Student: The target is a quercetin dioxygenase-like cupin family protein from Burkholderiales.

Target sequence: MQKTTKTLLRTCITLSTGILLGAFGMGALYAQQSGIKRTVLLKHELSVQGRDAVMGHAEIVSGLETGKHTHPGEEMGYVLEGELVLEADGKPARTLKPGDTYFIEAGQTHNAKASGTSPVKVLAVYIVEKDKPFAAPVK

Starting minibinder: QPLFSEEEEDEMKDTFIEKTTQAIEETMKVVREANGGDEVKDMQAEMELIDLQFAAFQQFQRLLEELNQ

Here is the predicted structure of the unmutated complex.
């Protein structure tokens, strides 16, 4: 196998990724077609400098998932509806039902899956660093 | 016969995350100006962009898996 063939294929994938990035940025301002919907309920500075509290409602369509990600701070949540499978690095997966709570450490990789036949609804509070992206995906 | 090594696949995934994160940061500069300092609207827009990034990344990972079969 020649390196030229692999190089051309990698170049095509890189160019395709660049096109996706451009369309992603423009489409995200107008798109509401994802199966995951977040609503910010409040955001407020904490007395601890450099931290904000963010409270939000998250809805996950049955069969979908958030994807592995981190936050620059802690997350705690309360399951309002549906069955949530929570995967967090270093811990066994948990199946959470309405009334259950969870805590995610700052920087801890986690994923939330809507595993039942109903959408998952969660009330979550995040204590995050200002001036950092609210979340980052993980491979 | 995989088209890409695991190292090459990891590099493509890292590049995807890096470039989409940069695109979100640049988009948020425009959004913050348009929202006139409304922090709830700014956070709402950021969360929506990040959720879309996650969905797009999941599709990208599936594509890489299919290409390597």

Tutor: None of these binders has been made or tested, so all structures and binding effects are predictions.

Student: What happens with L to P at position 3, E to M at 9, I to M at 17 and T to Q at 21?

Tutor: This mutant is less likely to bind, by the model. In the binder's opening loop, P3 gives up leucine's packing on target L9 and only grazes M1. In the first helix, M9 finds no steady partner, M17 still meets target P137, and Q21 reaches target P133. The pose shifts, and no single mutation can be blamed. The starting design remains the current lead.

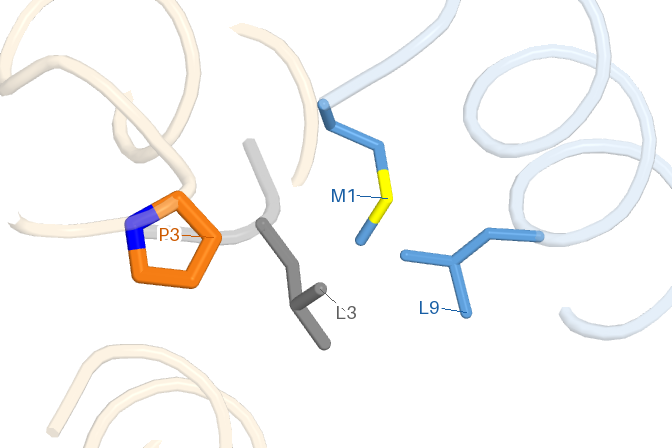
L to P at binder position 3 near target M1 and L9, with the old side chain gray, the new one orange and target residues blue. Dashes in these pictures mark polar contacts in a single prediction; some don't hold up in repeat predictions, and the text doesn't count them.

Student: And M to L at position 12?

Tutor: The predicted chance of binding hardly moves. Both side chains pack from the first helix against target I13, so either hydrophobic residue seems to serve. The current lead stays.

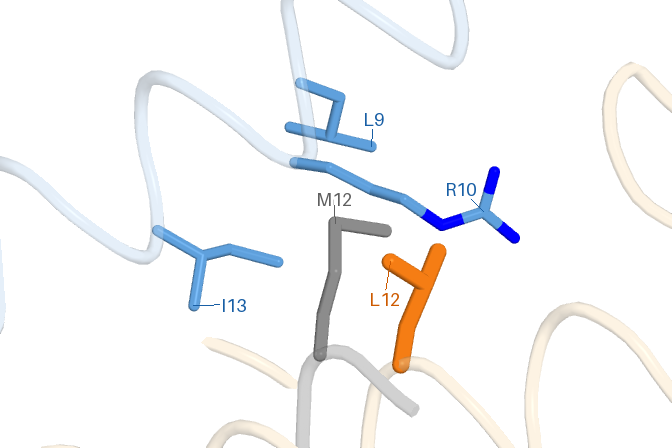
M to L at binder position 12, with target L9, R10 and I13.

Student: What about M to I at position 47?

Tutor: It is about as likely to bind, by the model. In the second helix, isoleucine keeps methionine's contacts with target R38 and F134 but loses V40. A shorter nonpolar side chain appears adequate, though it is not adopted.

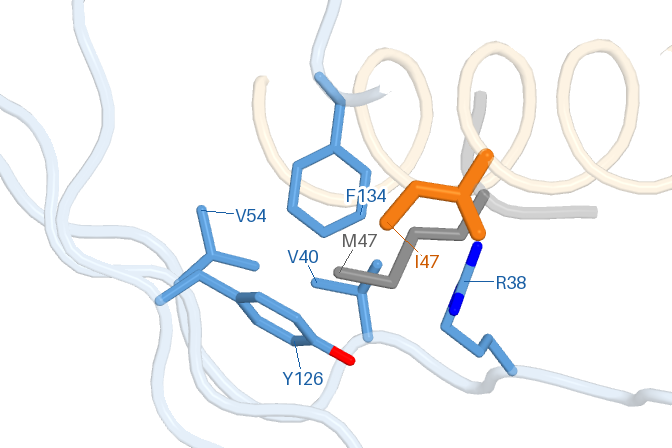
M to I at binder position 47, with target R38, V40 and F134.

Student: Suppose we combine E to D at position 11, D to Y at 14, M to E at 43 and F to I at 60?

Tutor: The model finds binding far less likely and cannot place the binder reliably. Binder E11 and F60 only brushed the target, but D14 formed a salt bridge with target K139, and M43 lay against target V40, K43, V54 and F134. Removing that bridge or charging a largely hydrophobic patch could each hurt. We keep the current lead.

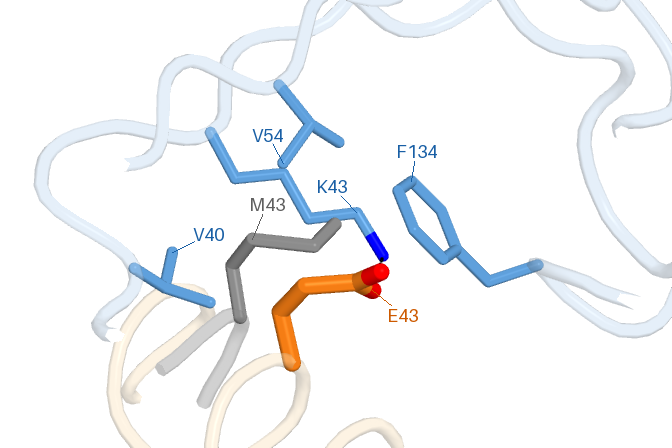
M to E at binder position 43, with target V40, K43, V54 and F134.

Student: How does T to E at position 15 fare?

Tutor: By the model, it is more likely to bind, and it becomes the current lead. Threonine had no steady contact, whereas the longer glutamate packs on target R10 and I13 and forms a salt bridge with R10. The pose also shifts: binder E8 trades target R10 for K6, and binder L3 gains a backbone hydrogen bond to target Q2. The benefit may come from this rearrangement rather than the new bridge itself.

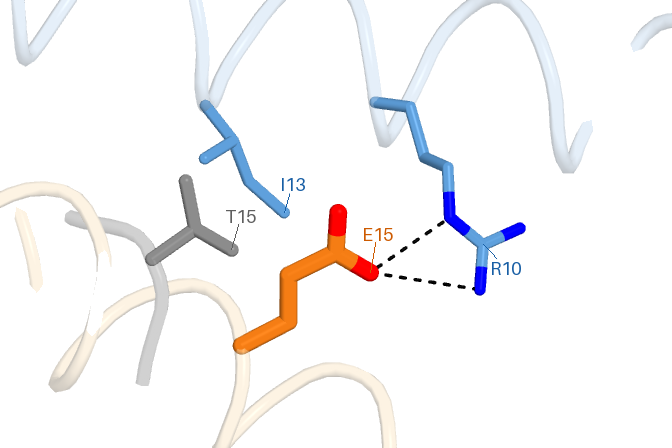
T to E at binder position 15, with target R10 and I13.

Student: What does L to K at position 3 do?

Tutor: Binding becomes far less likely in the prediction, with no dependable pose. Binder L3 held target Q2 through its backbone, which lysine could also do, so the contacts leave this unexplained. The mutation is dropped.

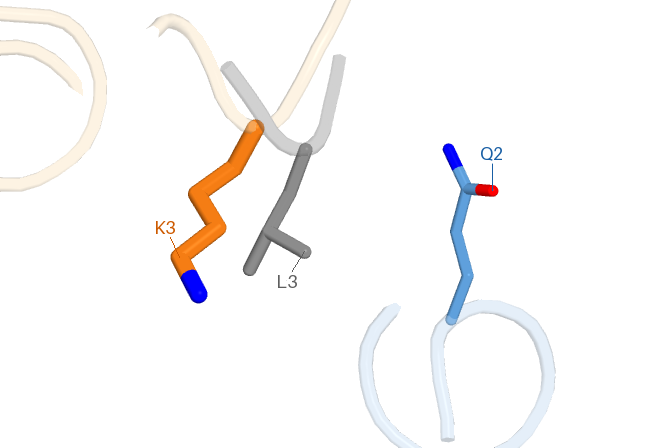
L to K at binder position 3, overlaid on the earlier pose beside target Q2.

Student: And L to M at position 64?

Tutor: The model sees little difference. Near the end of the second helix, both hydrophobic residues rest on target L9, and the current lead is unchanged.

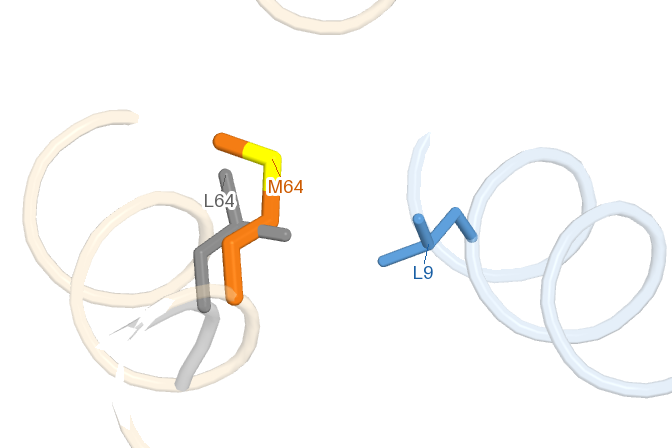
L to M at binder position 64, with target L9.

Student: What about F to A at position 4, D to N at 14, E to P at 46 and M to H at 47?

Tutor: This mutant is far less likely to bind, by the model, and has no trustworthy pose. Binder F4 packed on target K6 and L9, D14 paired with target K139, E46 hydrogen-bonded to the backbone of target F134, and M47 covered target R38, V40 and F134. All are put at risk, and proline may also disrupt the second helix. The causes cannot be separated, and none of these mutations is kept.

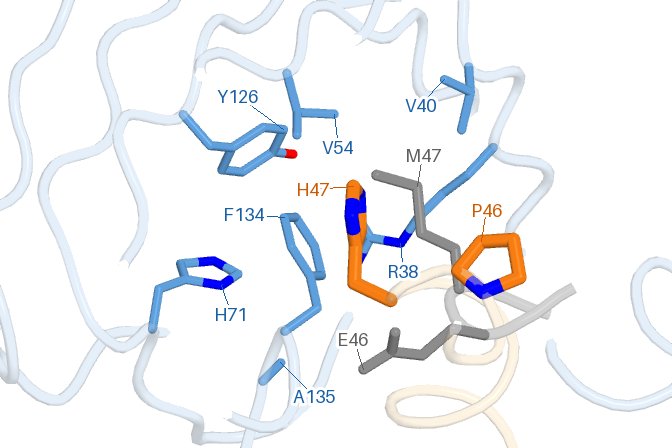
M to H at binder position 47 and E to P at 46, overlaid on the earlier pose with target R38, V40 and F134.

Student: What happens with M to E at position 47?

Tutor: It is far less likely to bind, the model says. Glutamate still touches target V40 and F134, but loses R38 despite their opposite charges, and the pose shifts. Since isoleucine was tolerated, the likely problem is a charge pressed against nonpolar side chains. Methionine stays.

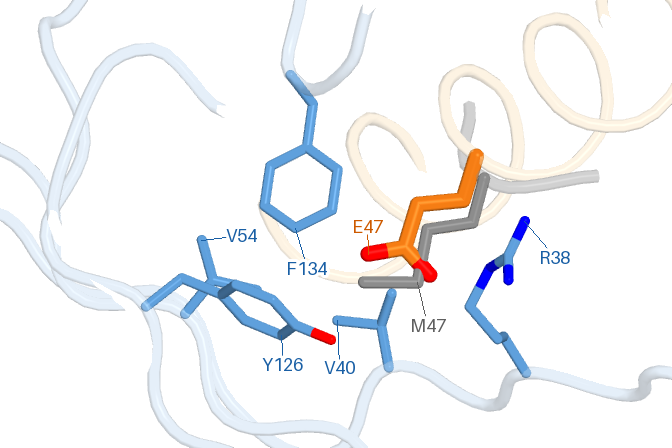
M to E at binder position 47, with target R38, V40 and F134.

Student: And F to M at position 54?

Tutor: The model rates this one more likely to bind, making it the current lead. From the second helix, methionine keeps phenylalanine's contacts with target H69 and P137 and lets go of A136. A turn along, binder Q58 gains hydrogen bonds to the backbone of target E65 and T66. A slim, flexible side chain may let the helix settle against that loop.

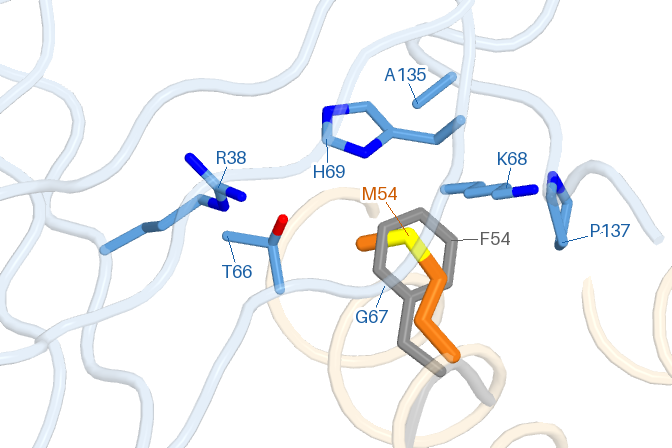
F to M at binder position 54, with target T66, H69 and P137.

Student: How about K to D at position 13, E to Q at 15, F to H at 16 and M to S at 43?

Tutor: Together they make binding less likely, by the model. Binder D13 still meets target K139, but Q15 loses the bridge to target R10, and H16 moves from target I13 and S16 to T17. Binder S43 touches target V40 and hydrogen-bonds to K43, but misses V54 and F134. Lost hydrophobic packing is a plausible cause, though no mutation is isolated. The current lead holds.

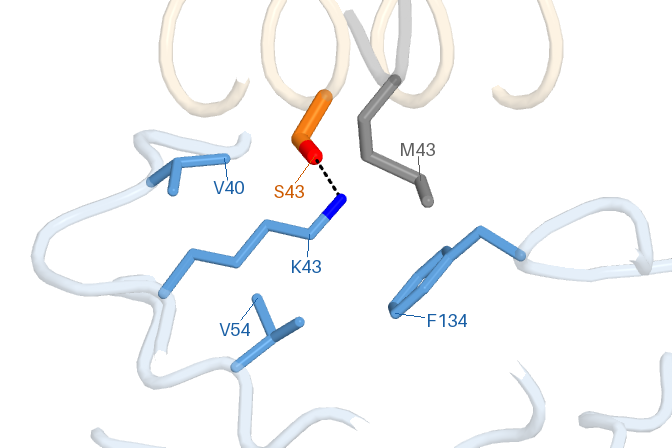
M to S at binder position 43, with target V40, K43, V54 and F134.

Student: What of E to Y at position 46, D to N at 51, L to V at 52 and L to Q at 63?

Tutor: The predicted likelihood of binding falls sharply, so we set these aside. Binder Y46 keeps the hydrogen bond to target F134, and V52 still meets target Y30. However, N51 reduces the salt bridge with target R38 to a hydrogen bond and leaves Y30 and I36, while Q63 no longer packs on target L9. Either loss could contribute.

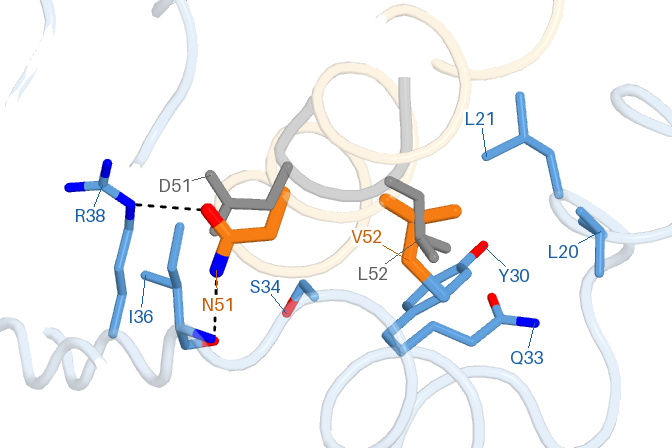
D to N at binder position 51 and L to V at 52, with target Y30, I36 and R38.

Student: And M to L at position 12, V to E at 40, I to F at 50 and L to Q at 52?

Tutor: This mutant is more likely to bind, by the model, and all four mutations enter the current lead. Binder L12 packs on target L9 and R10. Binder E40 keeps target V40, adds L42 and hydrogen-bonds to the backbone of K43. Where isoleucine met target F134 and A135, the broader F50 spans H69, A135, A136 and P137. Binder Q52 retains only target Y30. Position 12 made little difference alone earlier, so the wider contacts at 40 and 50 are reasonable candidates, but neither is isolated.

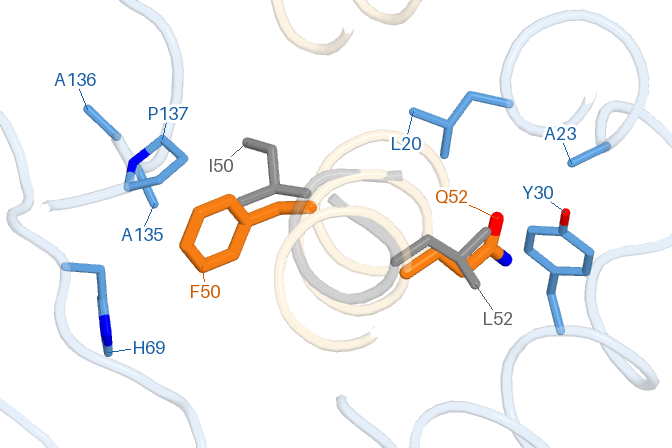
L to Q at binder position 52 and I to F at 50, with target Y30, H69, A135 and P137.

Student: What does E to N at position 15 do?

Tutor: It leaves binding about as likely, by the model. Asparagine loses target R10 and I13 and just skims T14, while binder L3 gains contacts with target K6 and L9. The salt bridge therefore looks dispensable in this design, although the current lead keeps glutamate.

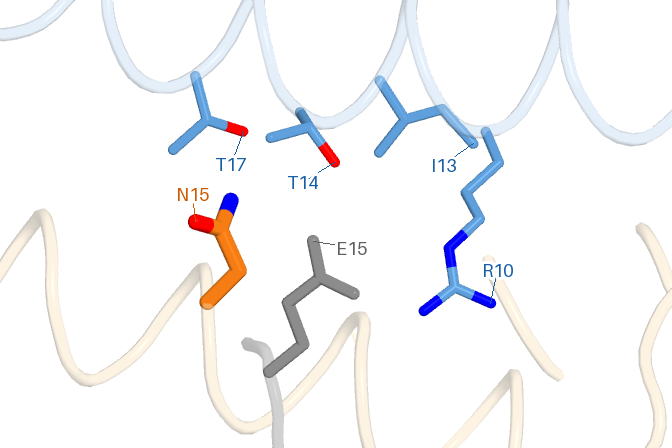
E to N at binder position 15, with target R10, I13 and T14.

Student: How about E to M at position 48?

Tutor: The prediction is essentially unchanged. Methionine packs on target G27, which glutamate only brushed, but this small contact at the edge seems to add little. It is not carried forward.

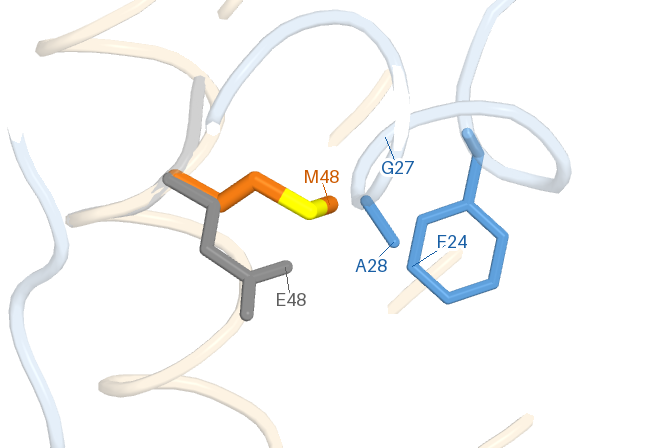
E to M at binder position 48, with target F24, G27 and A28.

Student: And M to I at position 54?

Tutor: By the model, binding is less likely. Both residues touch target G67 and P137, but binder Q58 loses its hydrogen bonds to target E65 and T66. They were also absent with phenylalanine, suggesting that an unbranched side chain fits this loop best. We retain methionine.

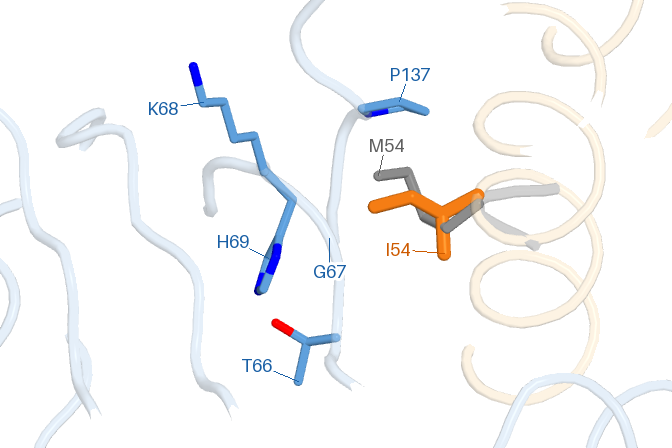
M to I at binder position 54, with target T66, G67 and P137.

Student: What about T to W at position 27?

Tutor: It is neither more nor less likely to bind, by the model. In the first helix, threonine grazed target L20, L21 and F24. Tryptophan packs on target G25, while binder L63 and L64 lose target L9. The extra bulk brings no net gain, so the current lead stands.

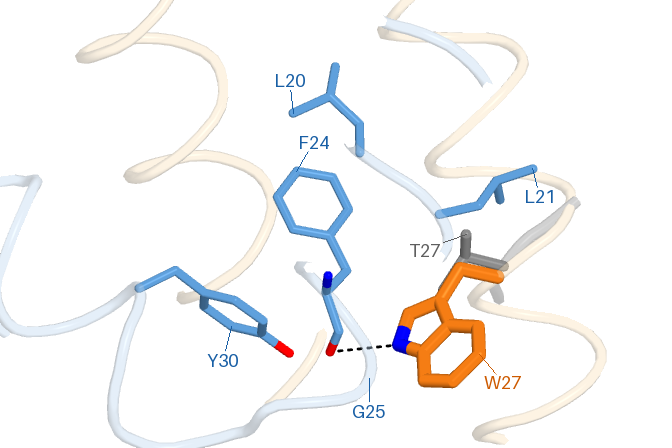
T to W at binder position 27, with target L21, F24 and G25.

Student: Which design is best overall?

Tutor: The current lead, which has a confident predicted interface and is far more likely to bind than the start, by the model. It carries L12, E15, E40, F50, Q52 and M54.

Final sequence: QPLFSEEEEDELKDEFIEKTTQAIEETMKVVREANGGDEEKDMQAEMELFDQQMAAFQQFQRLLEELNQ

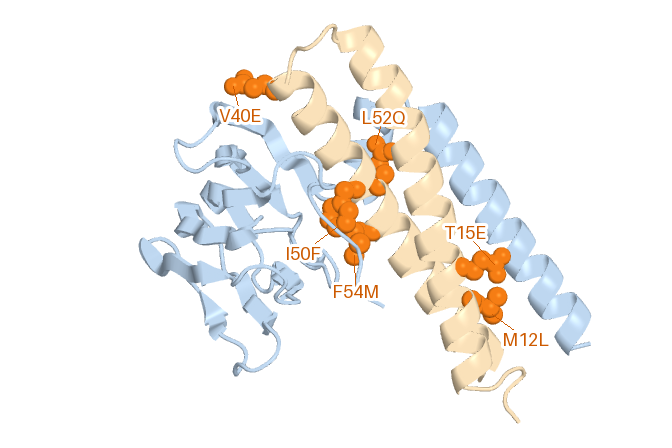
The whole final complex, with the target pale blue, the binder pale orange and side chains that differ from the start as orange spheres.

Student: What does this target want from a binder?

Tutor: The predictions favor a second helix with hydrophobic side chains against target V40, F134 and P137. The clearest evidence is for methionine or isoleucine at binder position 47, and methionine at 54, which accompanies hydrogen bonds from binder Q58 to the target's backbone. Binder M43, F50 and E40, and the acidic D14 and D51 facing target K139 and R38, look useful too, but were changed only in groups.

Against the target's opening helix, the model accepts leucine or methionine at binder positions 12 and 64, and prefers glutamate to threonine at 15, though asparagine also serves. Larger nonpolar residues at 27 and 48 add nothing evident. The predictions argue against glutamate at 47, lysine at 3, and phenylalanine or isoleucine at 54.